# Substitutions in an antibody Fv against an XRE-family transcriptional regulator

The target was a transcriptional regulator with an XRE-family helix-turn-helix domain, and the sequence used may represent only one domain of the protein. The site comprised a C-terminal strand rich in hydrophobic and acidic residues, the acidic tail beyond it, and neighbouring strand, loop and helix surfaces bearing several basic side chains.

Target sequence: MYIIKPRLGAILKEKGWTQTALADKANVPQSAISRFDKNEQHKDVHLFAISRALGLTIEELFIIEEIDAEE

Starting Fv: VH: QVQLVQSGAEVKKPGASVKVSCKASGYTFTNSYINWMRQAPGQGLEWMGWINANSGETTYADKFQGRVTFTLDTSISTAYMELSRLRSDDTAVYYCARQSILSNDRAFRYWGQGTLVTVSS VL: DVVMTQSPLSLPVTLGQPASISCRSSQSVVSKSGFTYLHWYLQKPGQSPQLLIYLVSWRHSGVPDRFSGSGSGTDFTLKISRVEAEDVGVYYCMQNLEGRATFGQGTKLEIK

Computed backbone of the complex, before any changes:
């Protein structure tokens, strides 16, 4: 079982990027970027475009926590 | 729940070897790195290396390269640390700790209870 | 290796008062992806270390909210807003940026 926490805002802060710069490079609406950390659902095309624009894997857009429930 | 249970305390002479076991329960053994640390009396924690319980890949801290070997027995969910050519400054409590491969935070969430190894002439 | 330096090494505190522990790394512990692999552990007397804070500021499950972590780059701080008797022990910071962990020297917190 997993807890998944979006972290796009933290990535942008650390890299010194604006939301607008990412939106331009990824060719993704800025609204998708501004709401990324609030949303529990994301479009596949946005995940791929954002991660490629940042030079990251899709998983690196999230904090991933394994929960010790069952296998 | 998640548990790491280590083998009991050992007393060794200089030049000998010791093999410490770390038995895991409460999670899928192959979904983790097992990290090994030691703590000499009154001293801080020192990282010795890890073994990937899925692949068997190992990494050793430079200080221990050539003296330490990490192994697995996945059939009993157990990791082993063997330290050879012991000397008195190897006297320490040895710990295993789990780092989940499935988590991306690289934290050591669960620790064994520790194994005291005393090396005396 | 990345050297982690803690201060103070000994921290006597009056019950109910705040405490603060500093940790400095010899180089950045921030990955290219913006993860800061800096964690805090507490080793209570006679016990194994236990995780308190991961990724600078996230509390591990069951850790009271009087514990908080902060910092960036090379400078990190663990704070306890009101020290309780159960908080006694040795606090370690640890970095794991390159999969080769290193620990600070430890800070021994005692009730005076």
């Amino acid at each position: 079982m997993y807890i998944i926490k979006p972290r796009l805002g933290a990535i942008l802060k650390e890299k010194g990027w604006t939301q607008t710069a990412l939106a331009d490079k990824a060719n993704v609406p800025q609204s998708a970027i501004s709401r990324f950390d609030k949303n529990e659902q994301h479009k596949d095309v946005h995940l791929f475009a954002i991660s490629r624009a940042l030079g990251l894997t899709i998983e690196e857009l999230f904090i991933i926590e394994e929960i010790d429930a069952e296998e | 729940q998640v548990q790491l249970v280590q083998s009991g305390a050992e007393v060794k002479k200089p030049g000998a070897s010791v093999k410490v076991s770390c038995k895991a329960s409460g999670y899928t053994f192959t979904n983790s790195y097992i990290n090994w640390m030691r703590q000499a009396p009154g001293q801080g924690l020192e990282w010795m290396g890890w073994i990937n319980a899925n692949s068997g890949e190992t990494t050793y801290a430079d200080k221990f390269q050539g003296r330490v070997t990490f192994t697995l027995d996945t059939s009993i969910s157990t990791a082993y640390m063997e330290l050879s050519r012991l000397r008195s400054d190897d006297t320490a409590v040895y710990y295993c700790a789990r780092q989940s491969i499935l988590s991306n935070d690289r934290a050591f969430r669960y620790w064994g209870q520790g194994t005291l190894v005393t090396v005396s002439s | 290796d990345v050297v982690m330096t803690q201060s103070p090494l000994s921290l006597p505190v009056t019950l109910g008062q705040p405490a603060s522990i500093s940790c400095r790394s010899s180089q950045s512990v921030v990955s290219k992806s913006g993860f800061t692999y800096l964690h805090w552990y507490l080793q209570k007397p006679g016990q194994s270390p236990q995780l308190l804070i991961y990724l600078v500021s996230w509390r591990h499950s069951g850790v009271p909210d009087r514990f908080s972590g902060s910092g960036s780059g090379t400078d990190f701080t663990l704070k306890i807003s009101r020290v309780e008797a159960e908080d006694v022990g040795v606090y370690y910071c640890m970095q794991n940026l390159e999969g080769r962990a290193t620990f600070g020297q430890g800070t021994k917190l005692e009730i005076k």

All structures and binding outcomes described here were predicted, with no affinity measurements behind them. Residues were numbered sequentially along each chain, without an antibody numbering scheme. Binder residues are labelled heavy or light, and all others belong to the target. Each variant was built on and compared with the template, meaning the best design up to that point.

## CDR-H3 along the C-terminal strand and tail

Heavy N104→A scored below the starting template. The asparagine had hydrogen-bonded to the backbone of target F62 and I64, rested against I63 and I64, and paired its own backbone with that of I64. With alanine, the complex could not be modelled reliably. The lost side-chain amide had probably helped hold the loop in register with the strand.

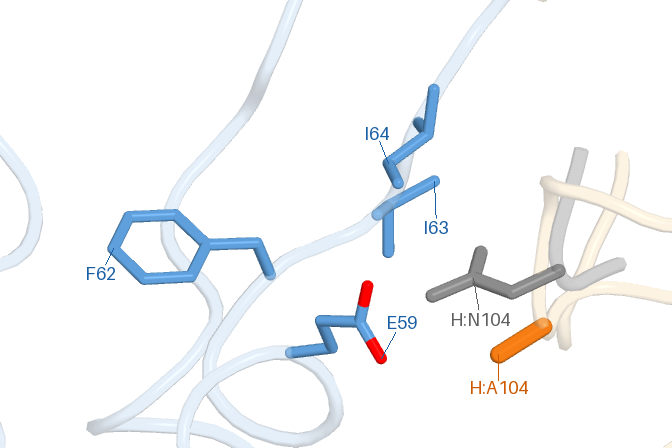
Heavy N104→A, with the old side chain in gray, the new one in orange and target E59, F62, I63 and I64 in blue. Here and below, any dashes link polar atoms that lie close in one sampled model; only those that persist from model to model count as bonds in the text.

With heavy S103→K, predicted binding was essentially unchanged, and the template was retained. Lysine exchanged the serine's hydrogen bond to the target E66 backbone for packing and a salt bridge with E65. Contacts with the tail appeared elsewhere, but heavy R98 and heavy S100 lost their polar links to E66, and light Y54 its hydrogen bond to E65. Gains and losses apparently cancelled.

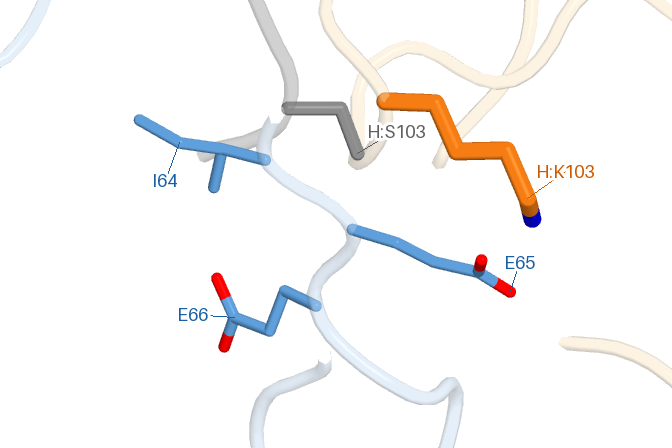
Heavy S103→K beside target I64, E65 and E66.

The modelled interface improved with heavy D105→S, and this variant became the template. The aspartate had made no persistent contact, whereas serine hydrogen-bonded to target E65, which lost its bond to light Y54. Heavy S103 also settled against E65, heavy R109 met I67, and the heavy V2 backbone bonded to D68. Both the new hydroxyl and the removal of a negative charge near the acidic strand may have contributed.

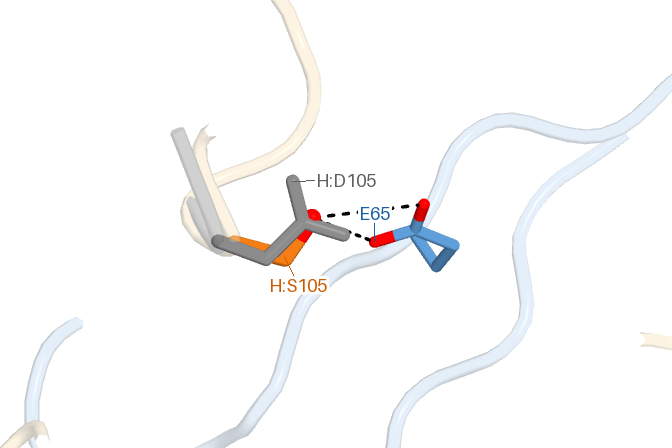
Heavy D105→S beside target E65.

Heavy Y110→K scored about level with the template and was not adopted. Tyrosine had hydrogen-bonded to the target D68 backbone and to E71, against which it also lay. Lysine found no lasting partner despite the nearby acids, suggesting that these tail contacts contributed little.

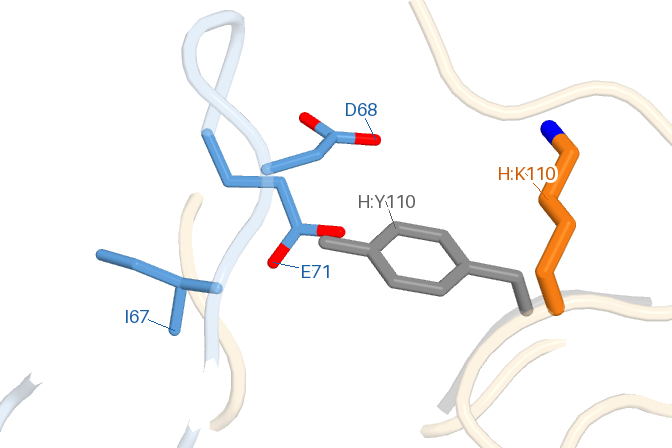
Heavy Y110→K with target I67, D68 and E71.

Predicted binding was weaker for heavy R109→Y. Arginine had formed salt bridges with target E65 and E71 and leaned on I67, while tyrosine reached only E65, through packing and a hydrogen bond. New contacts from heavy Y110 to D68 and light Y54 to K5 did not compensate. A positive side chain seemed to suit this acidic patch better than a neutral ring.

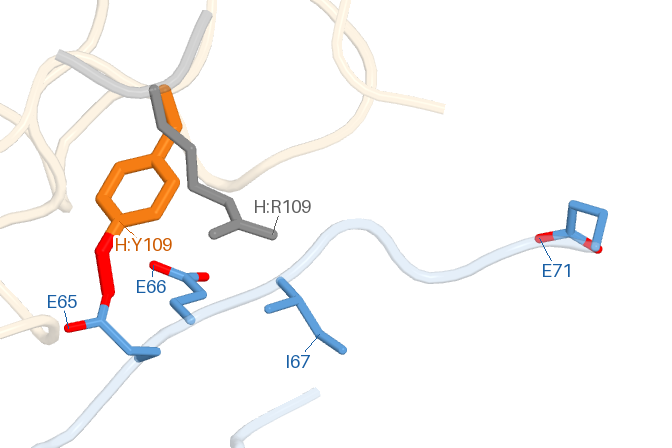
Heavy R109→Y with target E65, E66, I67 and E71.

## The light-chain loops, CDR-H1 and CDR-H3

Heavy N104→F + light S33→D + light T36→Y scored far below the template. No dependable binding geometry emerged. In the template, heavy N104 had gripped the target backbone, light S33 had contacted R7 and E60, and light T36 had only grazed E14. Losing the amide and placing an acid near E60 were both plausible liabilities, but their effects could not be separated.

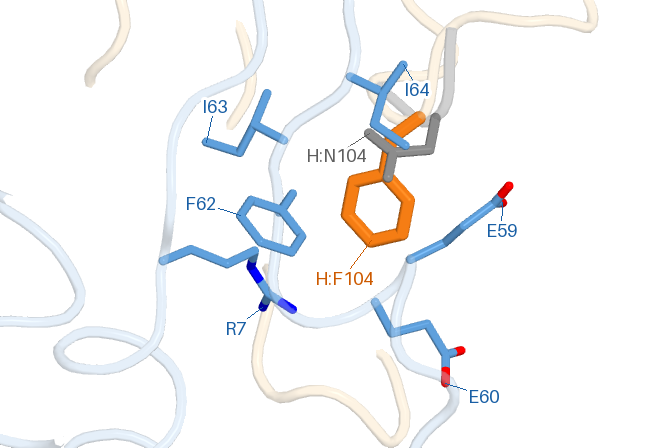
Heavy N104→F, with the variant overlaid on the template's pose, among target R7, E59, E60, F62, I63 and I64.

Heavy G26→H left predicted binding about the same and was not carried forward. Neither glycine nor histidine engaged the target consistently, as would fit a CDR-H1 position outside the contact surface.

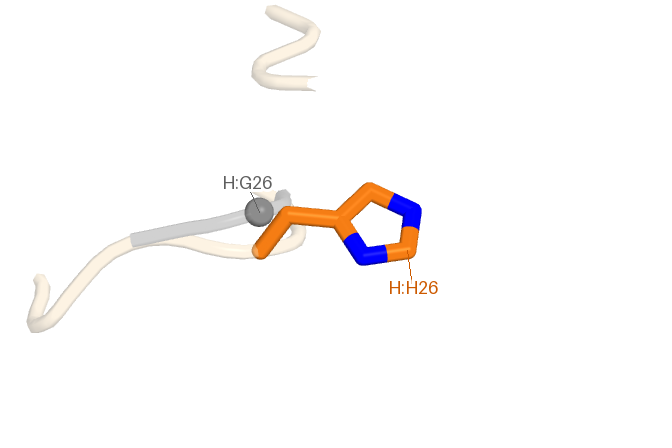
Heavy G26→H, with no target residue near enough to be drawn.

The combination heavy R98→K + light F35→I + light L55→I was expected to reduce affinity. Heavy K98 kept the salt bridge to target E66 and added one to D68, and light I55 preserved the contact with I63. Light I35 still met R7 but touched I63 in place of E60. Elsewhere, light W58 left I63, and heavy V2 and heavy Y110 lost hydrogen bonds with D68. Although charge and hydrophobic character were conserved, the altered shapes may have loosened the fit, with no single substitution clearly responsible.

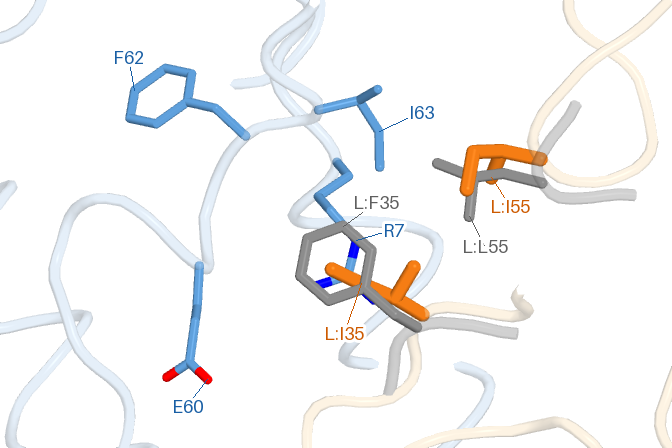
Light F35→I + light L55→I with target R7, E60, F62 and I63.

## Around target E66, and the CDR-L1 surface

The modelled interface deteriorated with heavy S103→E. Glutamate kept the hydrogen bond to the target E66 backbone and extended its packing across I64, E65 and E66, but its carboxylate lay close to those of E66 and D68. Heavy V2 also parted from D68, and heavy R109 from I67. Since the long lysine had been tolerated here, charge repulsion was a likelier cause than size.

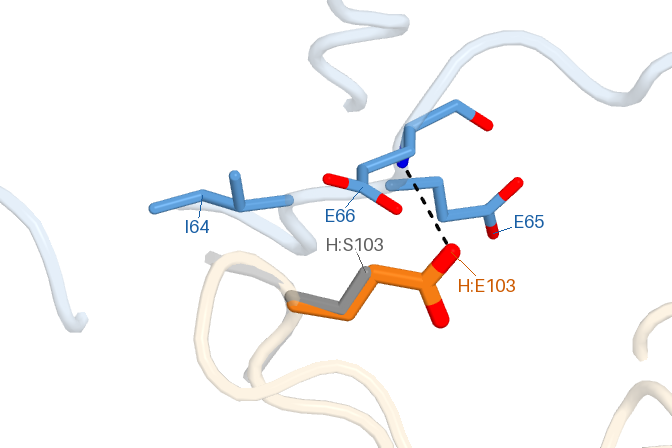
Heavy S103→E beside target I64, E65 and E66.

Heavy S100→Y scored below the template. The serine's hydrogen bond to target E66 gave way to tyrosine packing against E65 and E66. Neighbouring residues gained some contacts, but heavy L102 lost E66 and heavy V2 lost D68. The bulky ring appeared to rearrange a region where a small hydroxyl-bearing residue had fitted well.

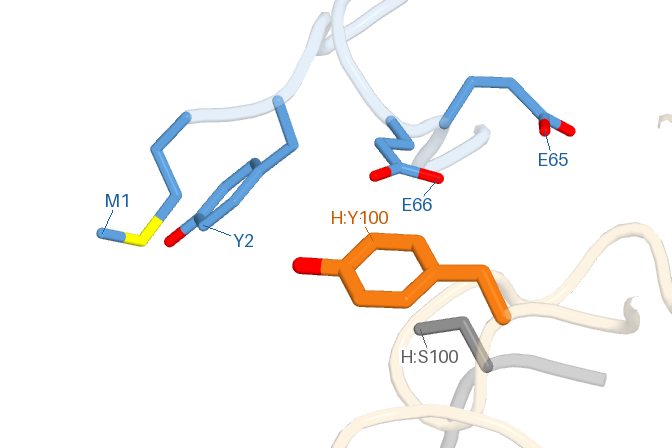
Heavy S100→Y with target M1, Y2, E65 and E66.

For heavy L102→I + heavy R109→Y + light F35→T, predicted binding was much weaker. The Fv could not be placed with confidence, so its new contacts were unknown. The leucine had lain against target Y2 and E66, the arginine had paired with E65 and E71, and the phenylalanine had covered R7 and E60. Heavy R109→Y alone had been less damaging, which implied an added cost from one or both accompanying substitutions.

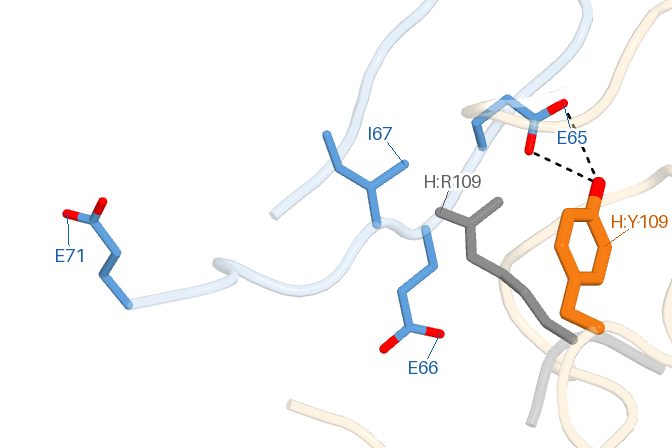
Heavy R109→Y from the combined variant, with target E65, E66, I67 and E71.

Heavy S32→R + light G34→L + light E98→D scored above the template and replaced it. Heavy R32 formed salt bridges with target E66 and D68, where serine had had no regular partner. Light L34 retained the backbone hydrogen bond to R7 and laid its new side chain against helical E14 and K15, while light position 98 remained unengaged. Light S33 gained a hydrogen bond to E60, and the losses included the heavy R98 bridge to E66. Charge pairing and added packing were both credible explanations, but neither was isolated.

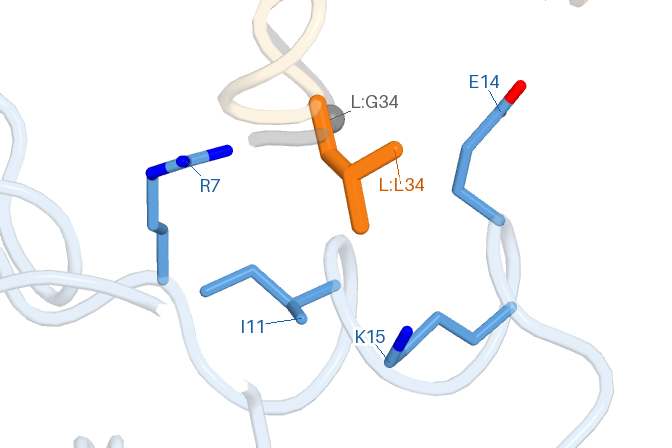
Light G34→L with target R7, I11, E14 and K15.

Heavy L102→K was expected to enhance affinity and was incorporated into the template. Leucine had by then been touching only target E66, and lysine kept that contact while recovering the one with Y2. No salt bridge was seen. Its long methylene chain probably supplied the packing, and its charge may have complemented the generally acidic surroundings.

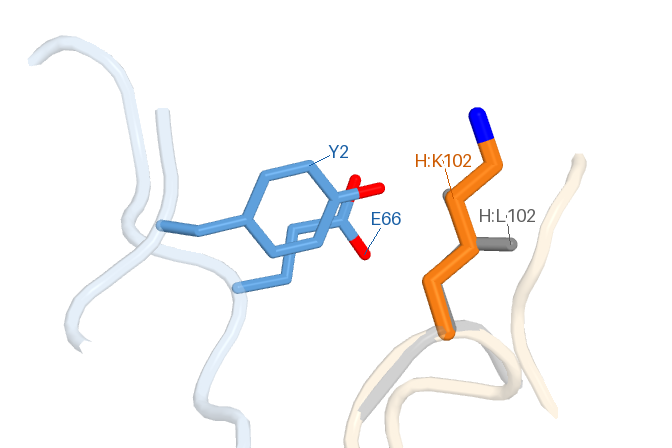
Heavy L102→K with target Y2 and E66.

Heavy N104→H gave weaker predicted binding. Histidine reproduced the asparagine's hydrogen bonds and packing along target F62, I63 and I64, and both it and heavy S105 added backbone hydrogen bonds to E65. The only loss was the contact between light F35 and E60. The contacts did not readily explain the result, although the larger ring may have fitted less comfortably.

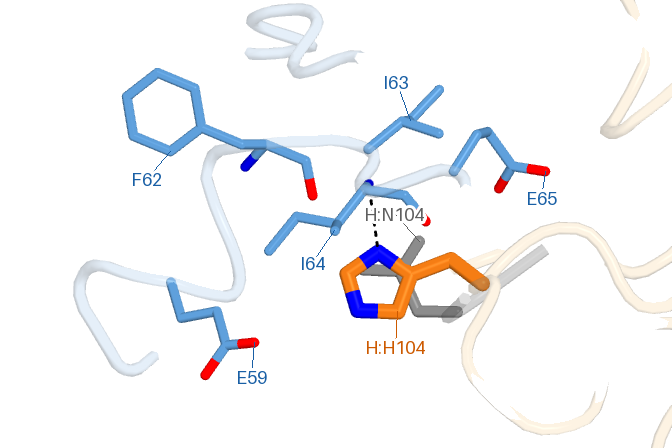
Heavy N104→H with target E59, F62, I63, I64 and E65.

## The acidic tail and the patch around target R7

Heavy R98→L made no appreciable difference to predicted binding, and arginine stayed in the template. The salt bridge to target D68 disappeared, and leucine made no sustained contact in its place. That bridge seemed dispensable, perhaps because heavy R32 also paired with D68.

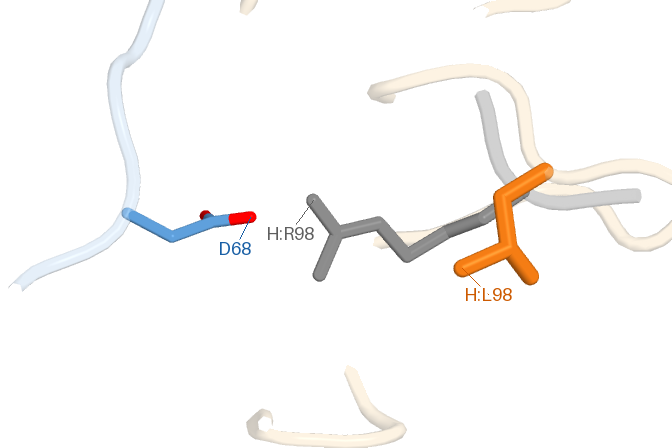
Heavy R98→L near target D68.

Heavy Y110→D scored on a par with the template and was not kept. Tyrosine only brushed target D68 in this background, and aspartate had no stable interaction. Tolerance of either charge at this position suggested that it lay at the margin of the interface.

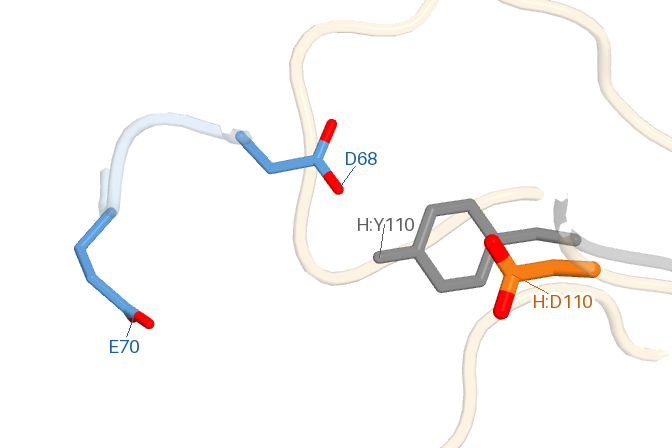
Heavy Y110→D near target D68 and E70.

After heavy R32→D, predicted binding was much as before, so the template stood. The salt bridges to target E66 and D68 were lost, and aspartate formed no replacement contact. Heavy R98 may have covered for the missing charge. The result cast doubt on heavy R32 as the source of the earlier combined gain, without proving that light L34 was responsible.

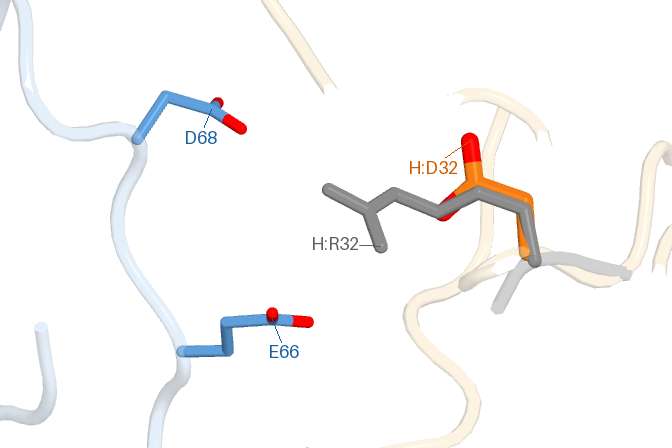
Heavy R32→D near target E66 and D68.

With light F35→R, the modelled interface deteriorated sharply. Phenylalanine had rested against target R7 and E60. Arginine still met R7 and added a hydrogen bond to the F62 backbone, but it lost E60, as did the hydrogen bond from light S33. Its positive charge also sat close to that of R7. Repulsion combined with the loss of aromatic packing probably accounted for the large effect.

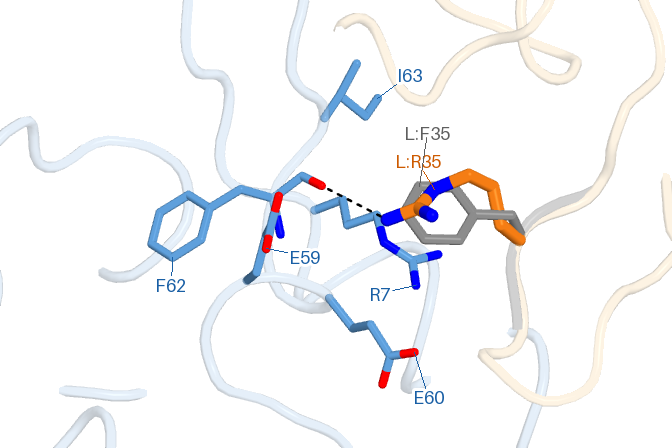
Light F35→R with target R7, E59, E60, F62 and I63.

## The whole interface

The best design carried heavy S32→R + heavy L102→K + heavy D105→S + light G34→L + light E98→D. It scored far above the starting Fv, and its interface was predicted with moderate confidence.

Final Fv: VH: QVQLVQSGAEVKKPGASVKVSCKASGYTFTNRYINWMRQAPGQGLEWMGWINANSGETTYADKFQGRVTFTLDTSISTAYMELSRLRSDDTAVYYCARQSIKSNSRAFRYWGQGTLVTVSS VL: DVVMTQSPLSLPVTLGQPASISCRSSQSVVSKSLFTYLHWYLQKPGQSPQLLIYLVSWRHSGVPDRFSGSGSGTDFTLKISRVEAEDVGVYYCMQNLDGRATFGQGTKLEIK

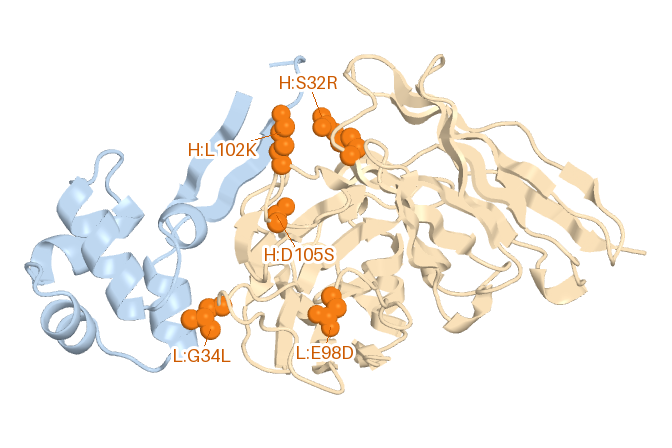
The final complex, with the target in pale blue, the binder in pale orange and side chains that differ from the start as orange spheres.

The predictions favored a binder that laid CDR-H3 along target F62 to E66 and covered the R7 and E60 patch with CDR-L1. At heavy 104, asparagine bonded to the target backbone and outscored every replacement tried. Small hydroxyl-bearing side chains suited heavy 100 and heavy 105, facing E66 and E65, and long positive ones suited heavy 102 and heavy 109. Light 35 did best with a neutral aromatic ring. Leucine at light 34 added helix packing, although its benefit was never isolated, and light L55 and light W58 provided hydrophobic cover for I63.

The predictions disfavored acids at heavy 103 and heavy 105 beside the acidic strand, a positive charge at light 35 beside R7, and tyrosine at heavy 100 or heavy 109. Heavy positions 26, 32, 98 and 110 each tolerated the single substitutions tried, even when salt bridges to the target were lost. Predicted binding thus appeared to depend less on individual links to the acidic tail than on backbone hydrogen bonding, close fit and compatible charge at the centre of the site.